# An antibody Fv against a cupin domain protein

A lysine stands among aspartates and glutamates on the loop-rich face of this target, a cupin domain-containing protein from the Patescibacteria group. The binder is an antibody Fv with heavy (HC) and light (LC) variable domains. All structures and binding outcomes here are model predictions, never measured in an assay.

Target: MDILNITKEKGEKFKILAGTDRSQIGVMTIGPGEDSGPKEVHDGDQVIYVIEGEADVEFEGEHAALHEGEALIIPAGADHSIKNNGIETLFFLTFYAPPAY

Starting Fv: VH: EVQLVESGGALVQPGRSLRLSCAASGFTISDHDMHWVRQAPGKGLEWVSGIYGLTGNGGYADSVKGRFTISRDNAKNSLYLQVNSLRAEDTALYYCVKMELEKVKGNILKKGFAYWGQGTLVTVSS VL: DIVMTQFPLSLPVTPGEPASISCRSSQSLFFFLTGNYLDWYLQKPGQSPQLLIYLASNRASGVPDRFSGSGSGTDFTLKISRVEAEDVGVYYCMQIYRGYTFGQGTRLEIK

In silico complex, binder last:
């Protein structure tokens, strides 16, 4: 059993912290005006939990603003992207079931 | 075998409407992202609209947003593009296009617009 | 929005010689986990476009190995090692990083 210190992992754009054959946990740190990467599709669900800042999550033409302490499930098969439209650093936990990476 | 057959293109006056159709075979249309790409005579390719497989929601190029509506009929395995308030600059050959997908280690890889119909011509002229 | 620029716009070539087409994007198309989000298409005279290369460097099914793609980030190249008469047409790059944007096209002609 590996205990993760999520807050110490802030800094790199994307970092996978741990995983099994069934789940994968990571973090992303995204600067103002930047995105998490291309619009992409996973074969599993992706859960996002915002630790700091605000996320603009788009999936399949729908938009949601996620604030600190808020979470969203991006279902398998949804074409999605995450962007930081704010002026502060966006830091969020991401969880994939099953692993994406 | 994947096949895409477009229809519904016509010569129309500005301000009129048309409904373009694309009959799909060899795959289930609701399982995939489907797209319309157009090409004005003597010009390059322009992505116009796409429909998302999961939600059925549409995306649009800025040039057609608010005037064009993409939709599908899963029972008929067909894709549609409602083109309203047509302008001269909408004159083009309209292609129905399917994105090729591949599952790779929990990801779904987009392998490009691998399947194109033959196109249906829309001409907007007074 | 991502702007795609191709050069040259016109490319006359002698059969049997190599050809090279460049495509530049206004922002990086690279993601370190999955690669570069850039496709290449060929539209032969009177035909629908056909996919040649996906994700910058992967040949689509049935595409001869004389076609190759390379590059990363903002600068991409399509190469034809030995041009054949059937290669005549207009070549388009397209970004798929966010949305779908074609370059303006490169017309390859036999001189």
């Amino acid at each position: 059993m590996d205990i993760l210190n999520i807050t110490k992992e802030k800094g790199e754009k994307f970092k996978i912290l741990a995983g099994t054959d069934r789940s994968q946990i990571g973090v992303m740190t995204i600067g103002p005006g930047e995105d998490s990467g291309p619009k992409e599709v996973h074969d599993g669900d992706q859960v996002i939990y915002v630790i700091e800042g605000e996320a603009d999550v788009e999936f399949e033409g729908e938009h949601a603003a996620l604030h600190e302490g808020e979470a969203l499930i991006i279902p398998a098969g949804a074409d999605h992207s995450i962007k930081n439209n704010g002026i502060e650093t966006l830091f969020f936990l991401t969880f994939y079931a099953p692993p994406a990476y | 075998e994947v096949q895409l057959v477009e229809s519904g293109g016509a010569l129309v006056q500005p301000g009129r409407s048309l409904r373009l159709s694309c009959a799909a075979s060899g795959f289930t249309i609701s399982d995939h992202d489907m797209h319309w790409v157009r090409q004005a005579p003597g010009k390059g390719l322009e992505w116009v609209s796409g429909i998302y497989g999961l939600t059925g929601n549409g995306g649009y190029a800025d040039s057609v947003k608010g005037r064009f509506t993409i939709s599908r009929d899963n029972a008929k395995n067909s894709l549609y593009l409602q083109v309203n308030s047509l302008r001269a600059e909408d004159t083009a050959l309209y292609y129905c296009v399917k994105m090729e997908l591949e599952k790779v280690k929990g990801n779904i890889l987009k392998k490009g617009f691998a399947y194109w119909g033959q196109g249906t011509l829309v001409t907007v002229s007074s | 929005d991502i702007v795609m620029t191709q050069f040259p716009l016109s490319l006359p070539v002698t059969p049997g010689e190599p050809a090279s087409i460049s495509c530049r994007s206004s922002q990086s198309l690279f993601f370190f986990l999955t690669g570069n989000y850039l496709d290449w298409y060929l539209q032969k005279p009177g035909q629908s476009p056909q996919l040649l290369i996906y994700l910058a460097s992967n040949r689509a099914s049935g595409v001869p190995d004389r076609f190759s793609g390379s590059g990363s980030g903002t600068d991409f190249t399509l190469k034809i090692s030995r041009v054949e008469a059937e290669d005549v047409g207009v070549y388009y790059c397209m970004q798929i990083y966010r949305g779908y944007t074609f370059g303006q096209g490169t017309r390859l002609e036999i001189k």

Numbering runs sequentially along each chain, not by an antibody convention. Binder residues carry HC or LC, and unprefixed residues belong to the target. Each design is made from and compared with the parent, the best design so far.

## Design 1: LC p.Phe31Leu, p.Leu33Gly and p.Tyr97Phe

In CDR-L1, LC Phe31 rests on Gly37 and Pro38, and LC Leu33 on Phe14 and Tyr101. LC Tyr97, in CDR-L3, covers Asp35, Gly37 and Pro38 and hydrogen-bonds to Asp35 and the Lys39 backbone.

The result is a large predicted loss, with no reliable pose. Removing nonpolar surface and a hydroxyl together may be too costly, though no single mutation can be blamed.

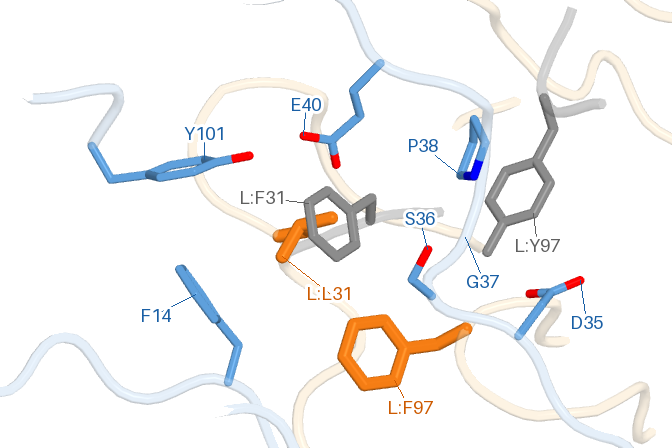
LC p.Phe31Leu and p.Tyr97Phe near Asp35, Gly37 and Pro38, with old side chains gray, new ones orange and target residues blue. Throughout, dashed lines are the polar contacts of just the one model drawn; the text follows the consensus of the predictions, so the two can differ.

## Design 2: LC p.Phe31His, p.Leu33Lys and p.Arg98Asp

The same two CDR-L1 residues change, along with LC Arg98, which forms a salt bridge with Asp35 and hydrogen bonds to Ser81 and the Gly37 backbone.

Predicted binding is essentially unchanged, and the parent stays. LC His31 still touches Pro38, and LC Lys33 lies on Phe14 and Tyr101, its methylenes presumably standing in for leucine. LC Asp98 pairs with Lys83 but sits near the like-charged Glu58, effects that may cancel.

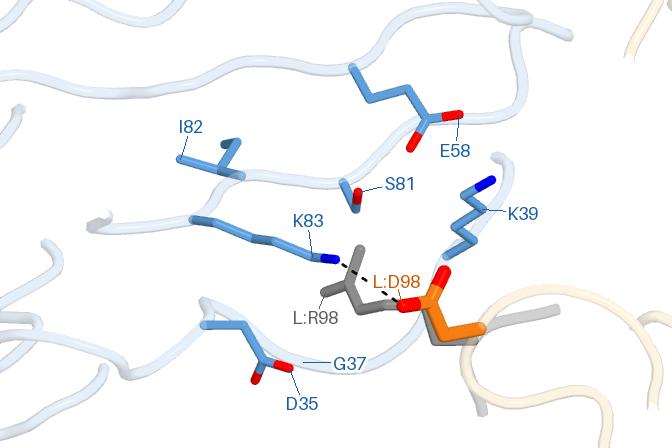
LC p.Arg98Asp with Asp35, Glu58, Ser81 and Lys83.

## Design 3: HC p.Ile108Val and p.Lys110Tyr, LC p.Arg98Lys

In CDR-H3, HC Ile108 pairs backbones with Val41 and lies along Val41, His42 and Asp43, while HC Lys110 forms a salt bridge with Asp79. LC Arg98 engages Asp35, Gly37 and Ser81.

Predicted binding is far weaker, and the model cannot place the Fv with confidence. Two mutations are conservative, so suspicion falls on the charge lost beside Asp79, although this design does not isolate it.

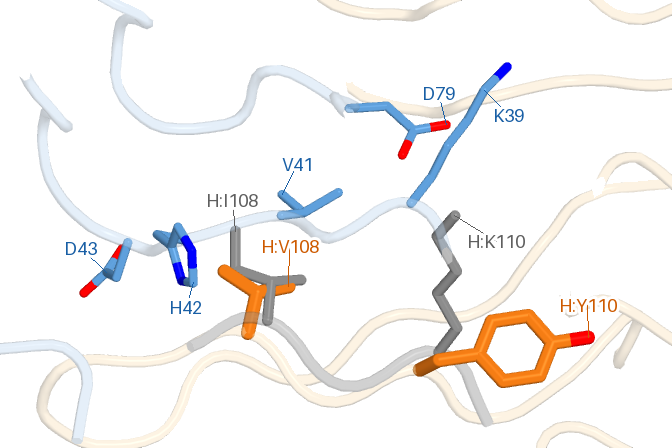
HC p.Ile108Val and p.Lys110Tyr with Val41, Asp43 and Asp79.

## Design 4: HC p.Lys103Ala and p.Ile108Thr, LC p.Leu33Pro

HC Lys103, in CDR-H3, forms a salt bridge with Asp43. HC Ile108 runs along Val41 to Asp43, and LC Leu33 meets Phe14 and Tyr101.

A large predicted loss follows, without a dependable pose. Alanine cannot balance Asp43, and proline may distort CDR-L1; either could contribute.

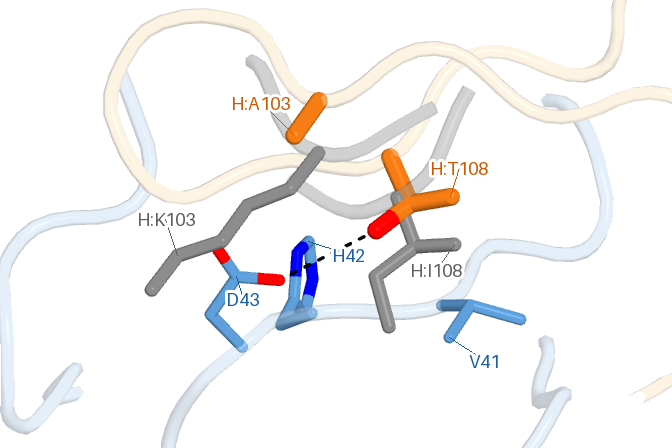
HC p.Ile108Thr and p.Lys103Ala with Val41, His42 and Asp43.

## Design 5: LC p.Gly99Asp

LC Gly99, in CDR-L3, has no persistent contact with the target.

This mutation brings a predicted gain and is carried forward. LC Asp99 forms a salt bridge with Lys39, which apparently outweighs its proximity to Glu58. Elsewhere, HC Asn107 reaches Tyr101, and HC Leu54 loses a backbone hydrogen bond to Glu60.

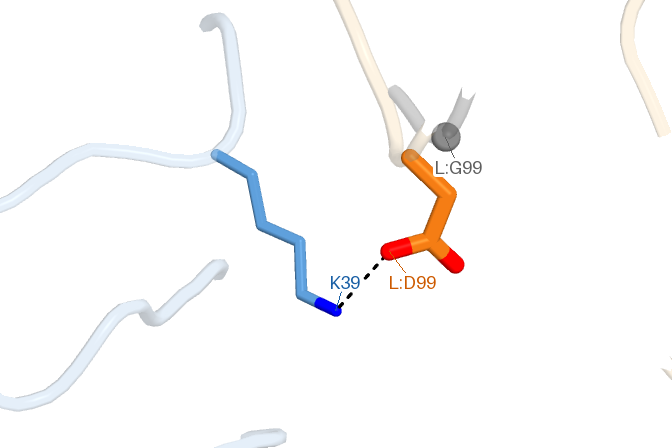
LC p.Gly99Asp with Lys39.

## Design 6: HC p.Thr55Ile, p.Asn57Ser and p.Ile108Pro

In the current parent's CDR-H2, HC Thr55 touches Glu60 and Ala78, and HC Asn57 hydrogen-bonds to Glu60. HC Ile108 still pairs with the Val41 backbone.

Predicted binding is weaker. HC Ile55 lies on Gly77 and Ala78, HC Ser57 touches Glu60 without bonding, and HC Pro108, which has no amide hydrogen, touches only Asp43. The lost hydrogen bonds probably share the cost.

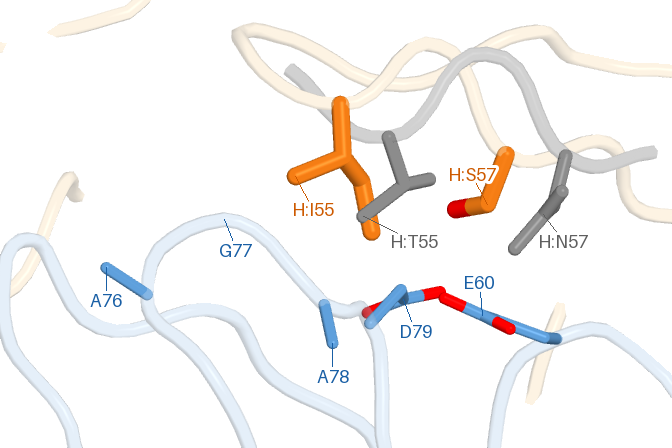
HC p.Thr55Ile and p.Asn57Ser with Glu60, Gly77 and Ala78.

## Design 7: HC p.Lys105Arg, LC p.Tyr37Trp

HC Lys105, in CDR-H3, lies against Tyr101 and hydrogen-bonds to its backbone. LC Tyr37, in CDR-L1, rests on Pro38.

The pair gives a predicted loss. LC Trp37 keeps the proline contact, but HC Arg105 only grazes Pro99 and Tyr101. The missing hydrogen bond is one plausible cause, the bulkier indole another.

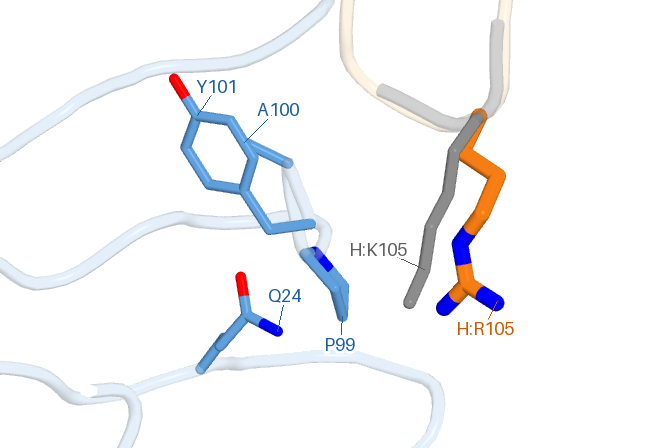
HC p.Lys105Arg with Pro99, Ala100 and Tyr101.

## Design 8: HC p.Ile108Ser and p.Leu109Arg, LC p.Arg98Tyr

HC Ile108 contacts Val41 and Asp43, while its neighbor HC Leu109 has no steady partner. LC Arg98 by now only brushes Lys39, Glu58 and Ser81.

Predicted binding is stronger, and all three mutations enter the parent. LC Tyr98 lies against Lys39 and Glu58 and hydrogen-bonds to the latter. HC Ser108 bonds to Asp43 through both side chain and backbone, while HC Arg109 just reaches Glu40. The HC Asn107 backbone gains a bond to Asp43 as HC Gly106 loses one. Hydroxyls meeting carboxylates may explain the gain, but the credit cannot be divided.

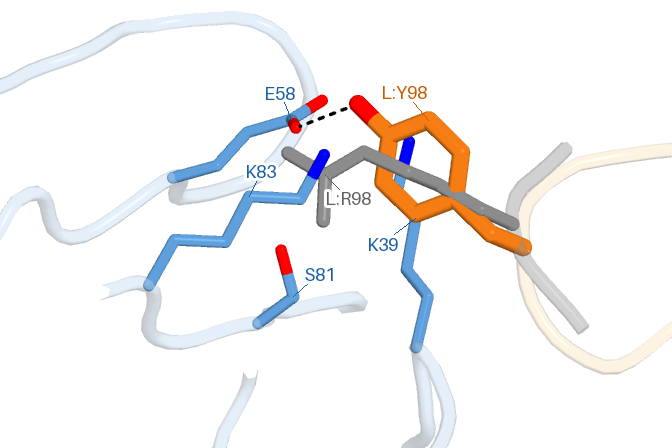
LC p.Arg98Tyr with Lys39, Glu58, Ser81 and Lys83.

## Design 9: LC p.Ile96Trp

LC Ile96, in CDR-L3, makes only glancing contact with Lys39.

The predicted loss is large. LC Trp96 finds no lasting partner, the pose shifts, and HC Tyr52 loses its hydrogen bond to Lys39. Isoleucine may serve to shape the binding surface in a way that the much larger ring cannot.

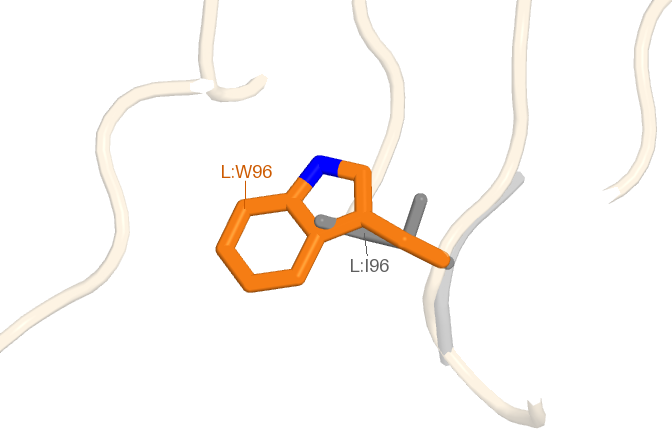
LC p.Ile96Trp, with no target residue close enough to be drawn.

## Design 10: HC p.Asn107Trp

HC Asn107, in CDR-H3, hydrogen-bonds to the backbones of Asp43 and Ala100, and its own backbone also bonds to Asp43.

Predicted binding falls sharply. HC Trp107 lies on His42 and keeps its main-chain bond, and its neighbors gain backbone bonds to Val41 and Asp43. These seem not to replace the small side-chain amide that links two stretches of target backbone.

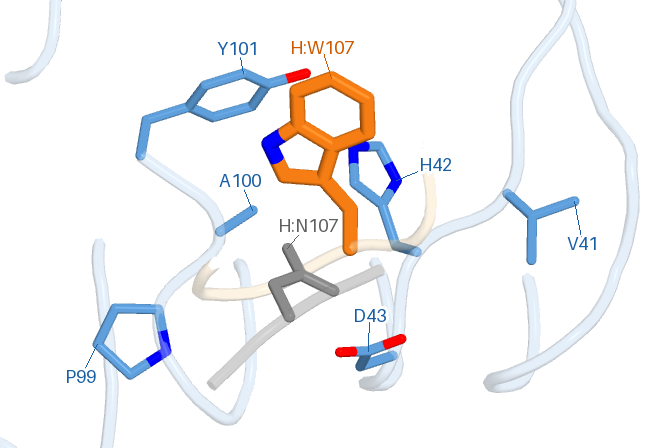
HC p.Asn107Trp with His42, Asp43 and Ala100.

## Design 11: HC p.Leu54Val

HC Leu54, in CDR-H2, nestles against Phe59, Glu60 and Ala78.

Predicted binding holds level, so leucine remains. HC Val54 touches Glu60, Gly77 and Ala78 and makes a backbone hydrogen bond to Glu60. Either aliphatic side chain appears to suit this patch.

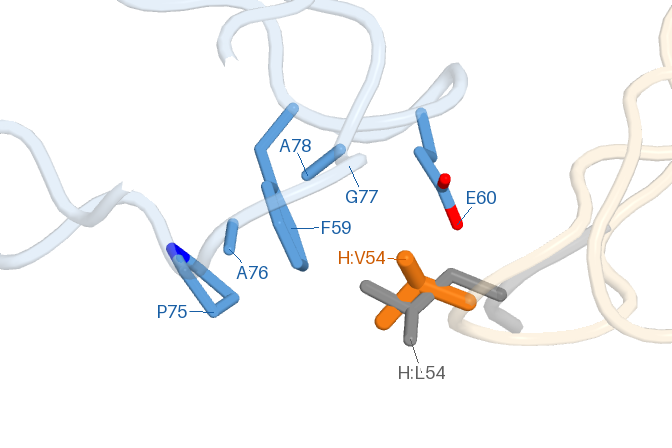
HC p.Leu54Val with Phe59, Glu60, Gly77 and Ala78.

## Design 12: HC p.Gly53Arg and p.Gly106Arg

HC Gly53, in CDR-H2, lightly touches Glu60, and HC Gly106, in CDR-H3, does the same to Asp43.

A predicted gain makes this the new parent. HC Arg106 lies against Pro99, while HC Arg53 only skims Val41, Glu60 and Gly77. HC Leu54 regains its backbone bond to Glu60, and the HC Asn107 backbone loses its bond to Asp43. Neither arginine forms a salt bridge, so the benefit may come from added packing and general attraction to an acidic surface.

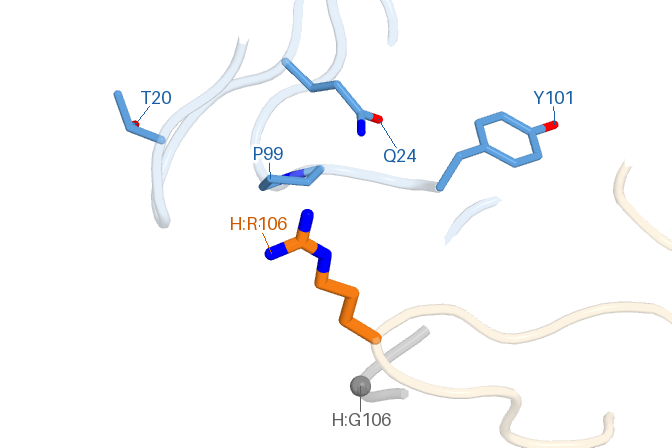
HC p.Gly106Arg with Thr20, Gln24, Pro99 and Tyr101.

## Design 13: HC p.Thr55His, LC p.Phe32Leu and p.Thr34Leu

HC Thr55 hydrogen-bonds to Glu60 through side chain and backbone. In CDR-L1, LC Phe32 rests on Phe14, and LC Thr34 hardly reaches Tyr101.

Together they weaken predicted binding. HC His55 keeps both bonds and touches Phe59, and LC Leu34 meets Tyr101. However, LC Leu32 only grazes Phe14, and HC Asn57 loses its hydrogen bond to Glu62. Those losses may outweigh the new packing.

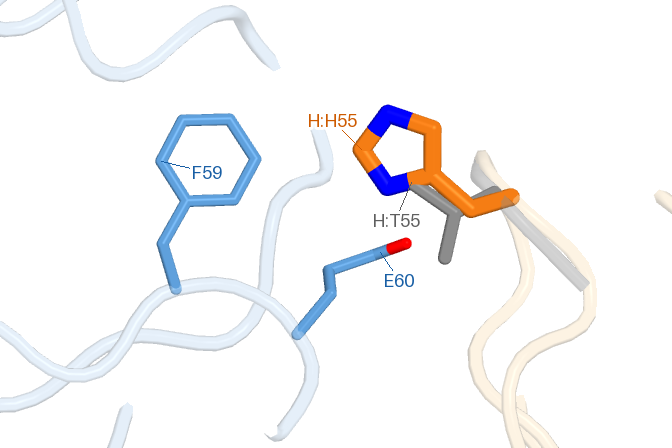
HC p.Thr55His with Phe59 and Glu60.

## Design 14: HC p.Tyr52Asn

HC Tyr52, in CDR-H2, hydrogen-bonds to Lys39 and lies against it as well as Glu60, Gly61 and Asp79.

Predicted binding is much weaker. HC Asn52 bonds only to the Gly77 backbone, and HC Leu54 loses its hold on Glu60, although HC Asn57 gains contact there. Asparagine is probably too short and narrow to span the loops that tyrosine connects.

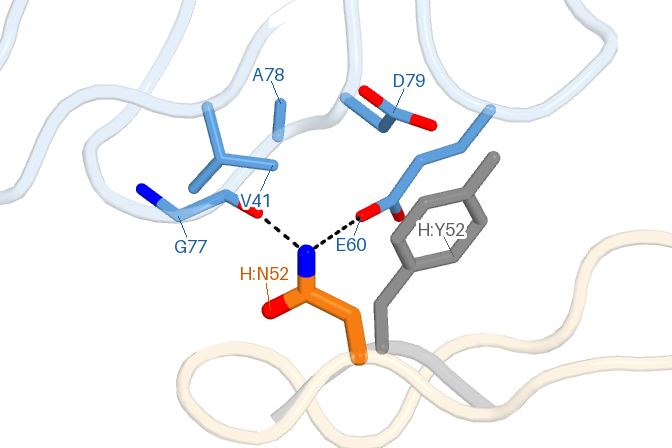
HC p.Tyr52Asn with Glu60, Gly77 and Asp79, the old binder laid onto the new pose.

## Design 15: HC p.Arg109Glu, LC p.Ile96Val

Both original residues touch the target only lightly, HC Arg109 at Glu40 and LC Ile96 at Lys39.

The outcome is a steep predicted loss. Neither replacement holds a contact, and CDR-H3 rearranges, with HC Leu101 leaving Val41 and HC Asn107 losing its bond to the Asp43 backbone. Repulsion from Glu40 is plausible, but so is altered support from LC position 96.

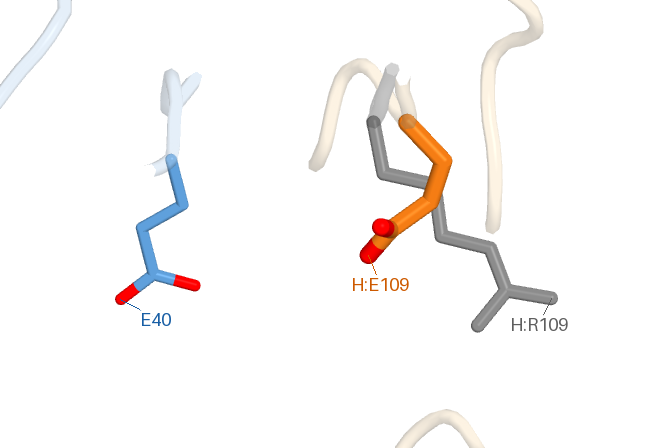
HC p.Arg109Glu with Glu40.

## Design 16: HC p.Lys110Val

HC Lys110 forms a salt bridge with Asp79, hydrogen-bonds to the Lys39 backbone, and lies along Glu40, bonding to it through its own backbone.

Predicted binding drops steeply, and no trustworthy pose emerges. Valine has neither the reach nor the charge to join these partners, which likely explains the result.

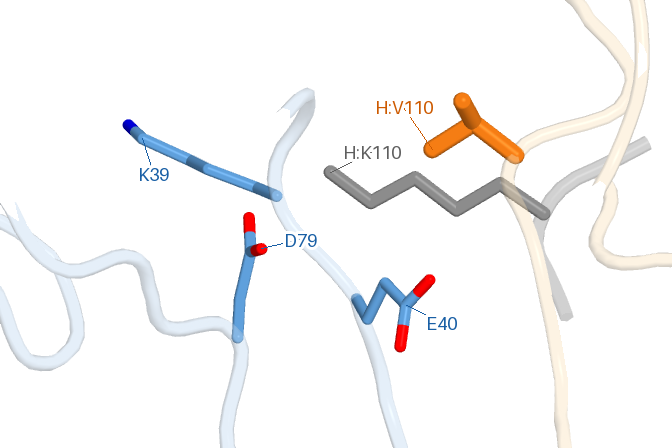
HC p.Lys110Val with Lys39, Glu40 and Asp79.

## Design 17: HC p.Lys110Trp

The same lysine, with its contacts to Lys39, Glu40 and Asp79, gives way to a large aromatic residue.

This too is a large predicted loss with no reliable pose. Bulk does not appear to substitute for a slender, charged side chain, which also fits the tyrosine in design 3.

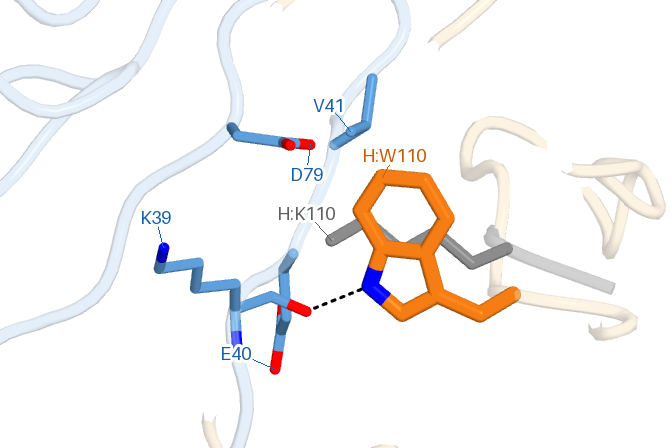
HC p.Lys110Trp with Lys39, Glu40, Val41 and Asp79.

## Design 18: HC p.Leu101Arg

HC Leu101, in CDR-H3, sits against Val41.

Predicted binding is far weaker. HC Arg101 still touches Val41, and the loop gains backbone bonds, but HC Asn107 slips off His42 and HC Leu54 off Glu60. These shifts do not clearly explain so large a loss; a charge may be poorly accommodated against valine.

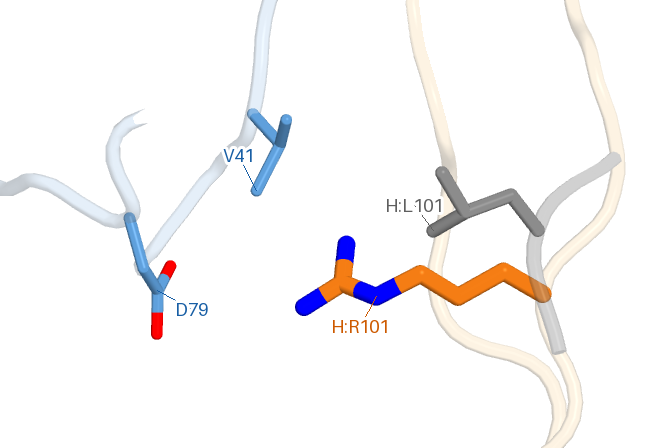
HC p.Leu101Arg with Val41 and Asp79.

## The final design

Design 12 is the best overall, with a confidently modelled interface and far stronger predicted binding than the starting Fv. It carries HC p.Gly53Arg, p.Gly106Arg, p.Ile108Ser and p.Leu109Arg, together with LC p.Arg98Tyr and p.Gly99Asp.

Final Fv: VH: EVQLVESGGALVQPGRSLRLSCAASGFTISDHDMHWVRQAPGKGLEWVSGIYRLTGNGGYADSVKGRFTISRDNAKNSLYLQVNSLRAEDTALYYCVKMELEKVKRNSRKKGFAYWGQGTLVTVSS VL: DIVMTQFPLSLPVTPGEPASISCRSSQSLFFFLTGNYLDWYLQKPGQSPQLLIYLASNRASGVPDRFSGSGSGTDFTLKISRVEAEDVGVYYCMQIYYDYTFGQGTRLEIK

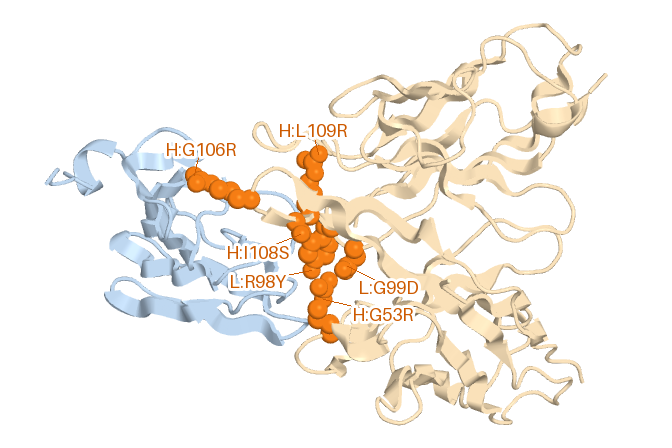
The final complex, with the target pale blue, the binder pale orange and side chains that differ from the start as orange spheres.

## What this target wants from a binder

The predictions favor surrounding Lys39 with complementary partners: an aspartate at LC 99 for its charge, tyrosines at HC 52 and LC 98 along its side chain, and LC Tyr97 and HC Lys110 at its backbone.

Single mutations argue most clearly for lysine at HC 110 opposite Asp79, tyrosine at HC 52, asparagine at HC 107 near His42 and Asp43, leucine at HC 101 against Val41, and isoleucine at LC 96. HC 54 accepts leucine or valine.

Evidence from combined mutations is less certain. It favors hydrogen-bond donors at HC 55, 57 and 108 facing Glu60, Glu62 and Asp43, lysines at HC 103 and 105, and arginines at HC 53, 106 and 109. It also favors CDR-L1 side chains large enough to cover Pro38, Phe14 and Tyr101.

The predictions disfavor neutral replacements for HC Lys110, a smaller residue for HC Tyr52, and tryptophan at HC 107 or LC 96. Acid near Glu40 and proline at HC 108 or LC 33 are also suspect. Even on this acidic surface, positive charge needs the proper place, and predicted binding suffers badly when arginine replaces the leucine against Val41.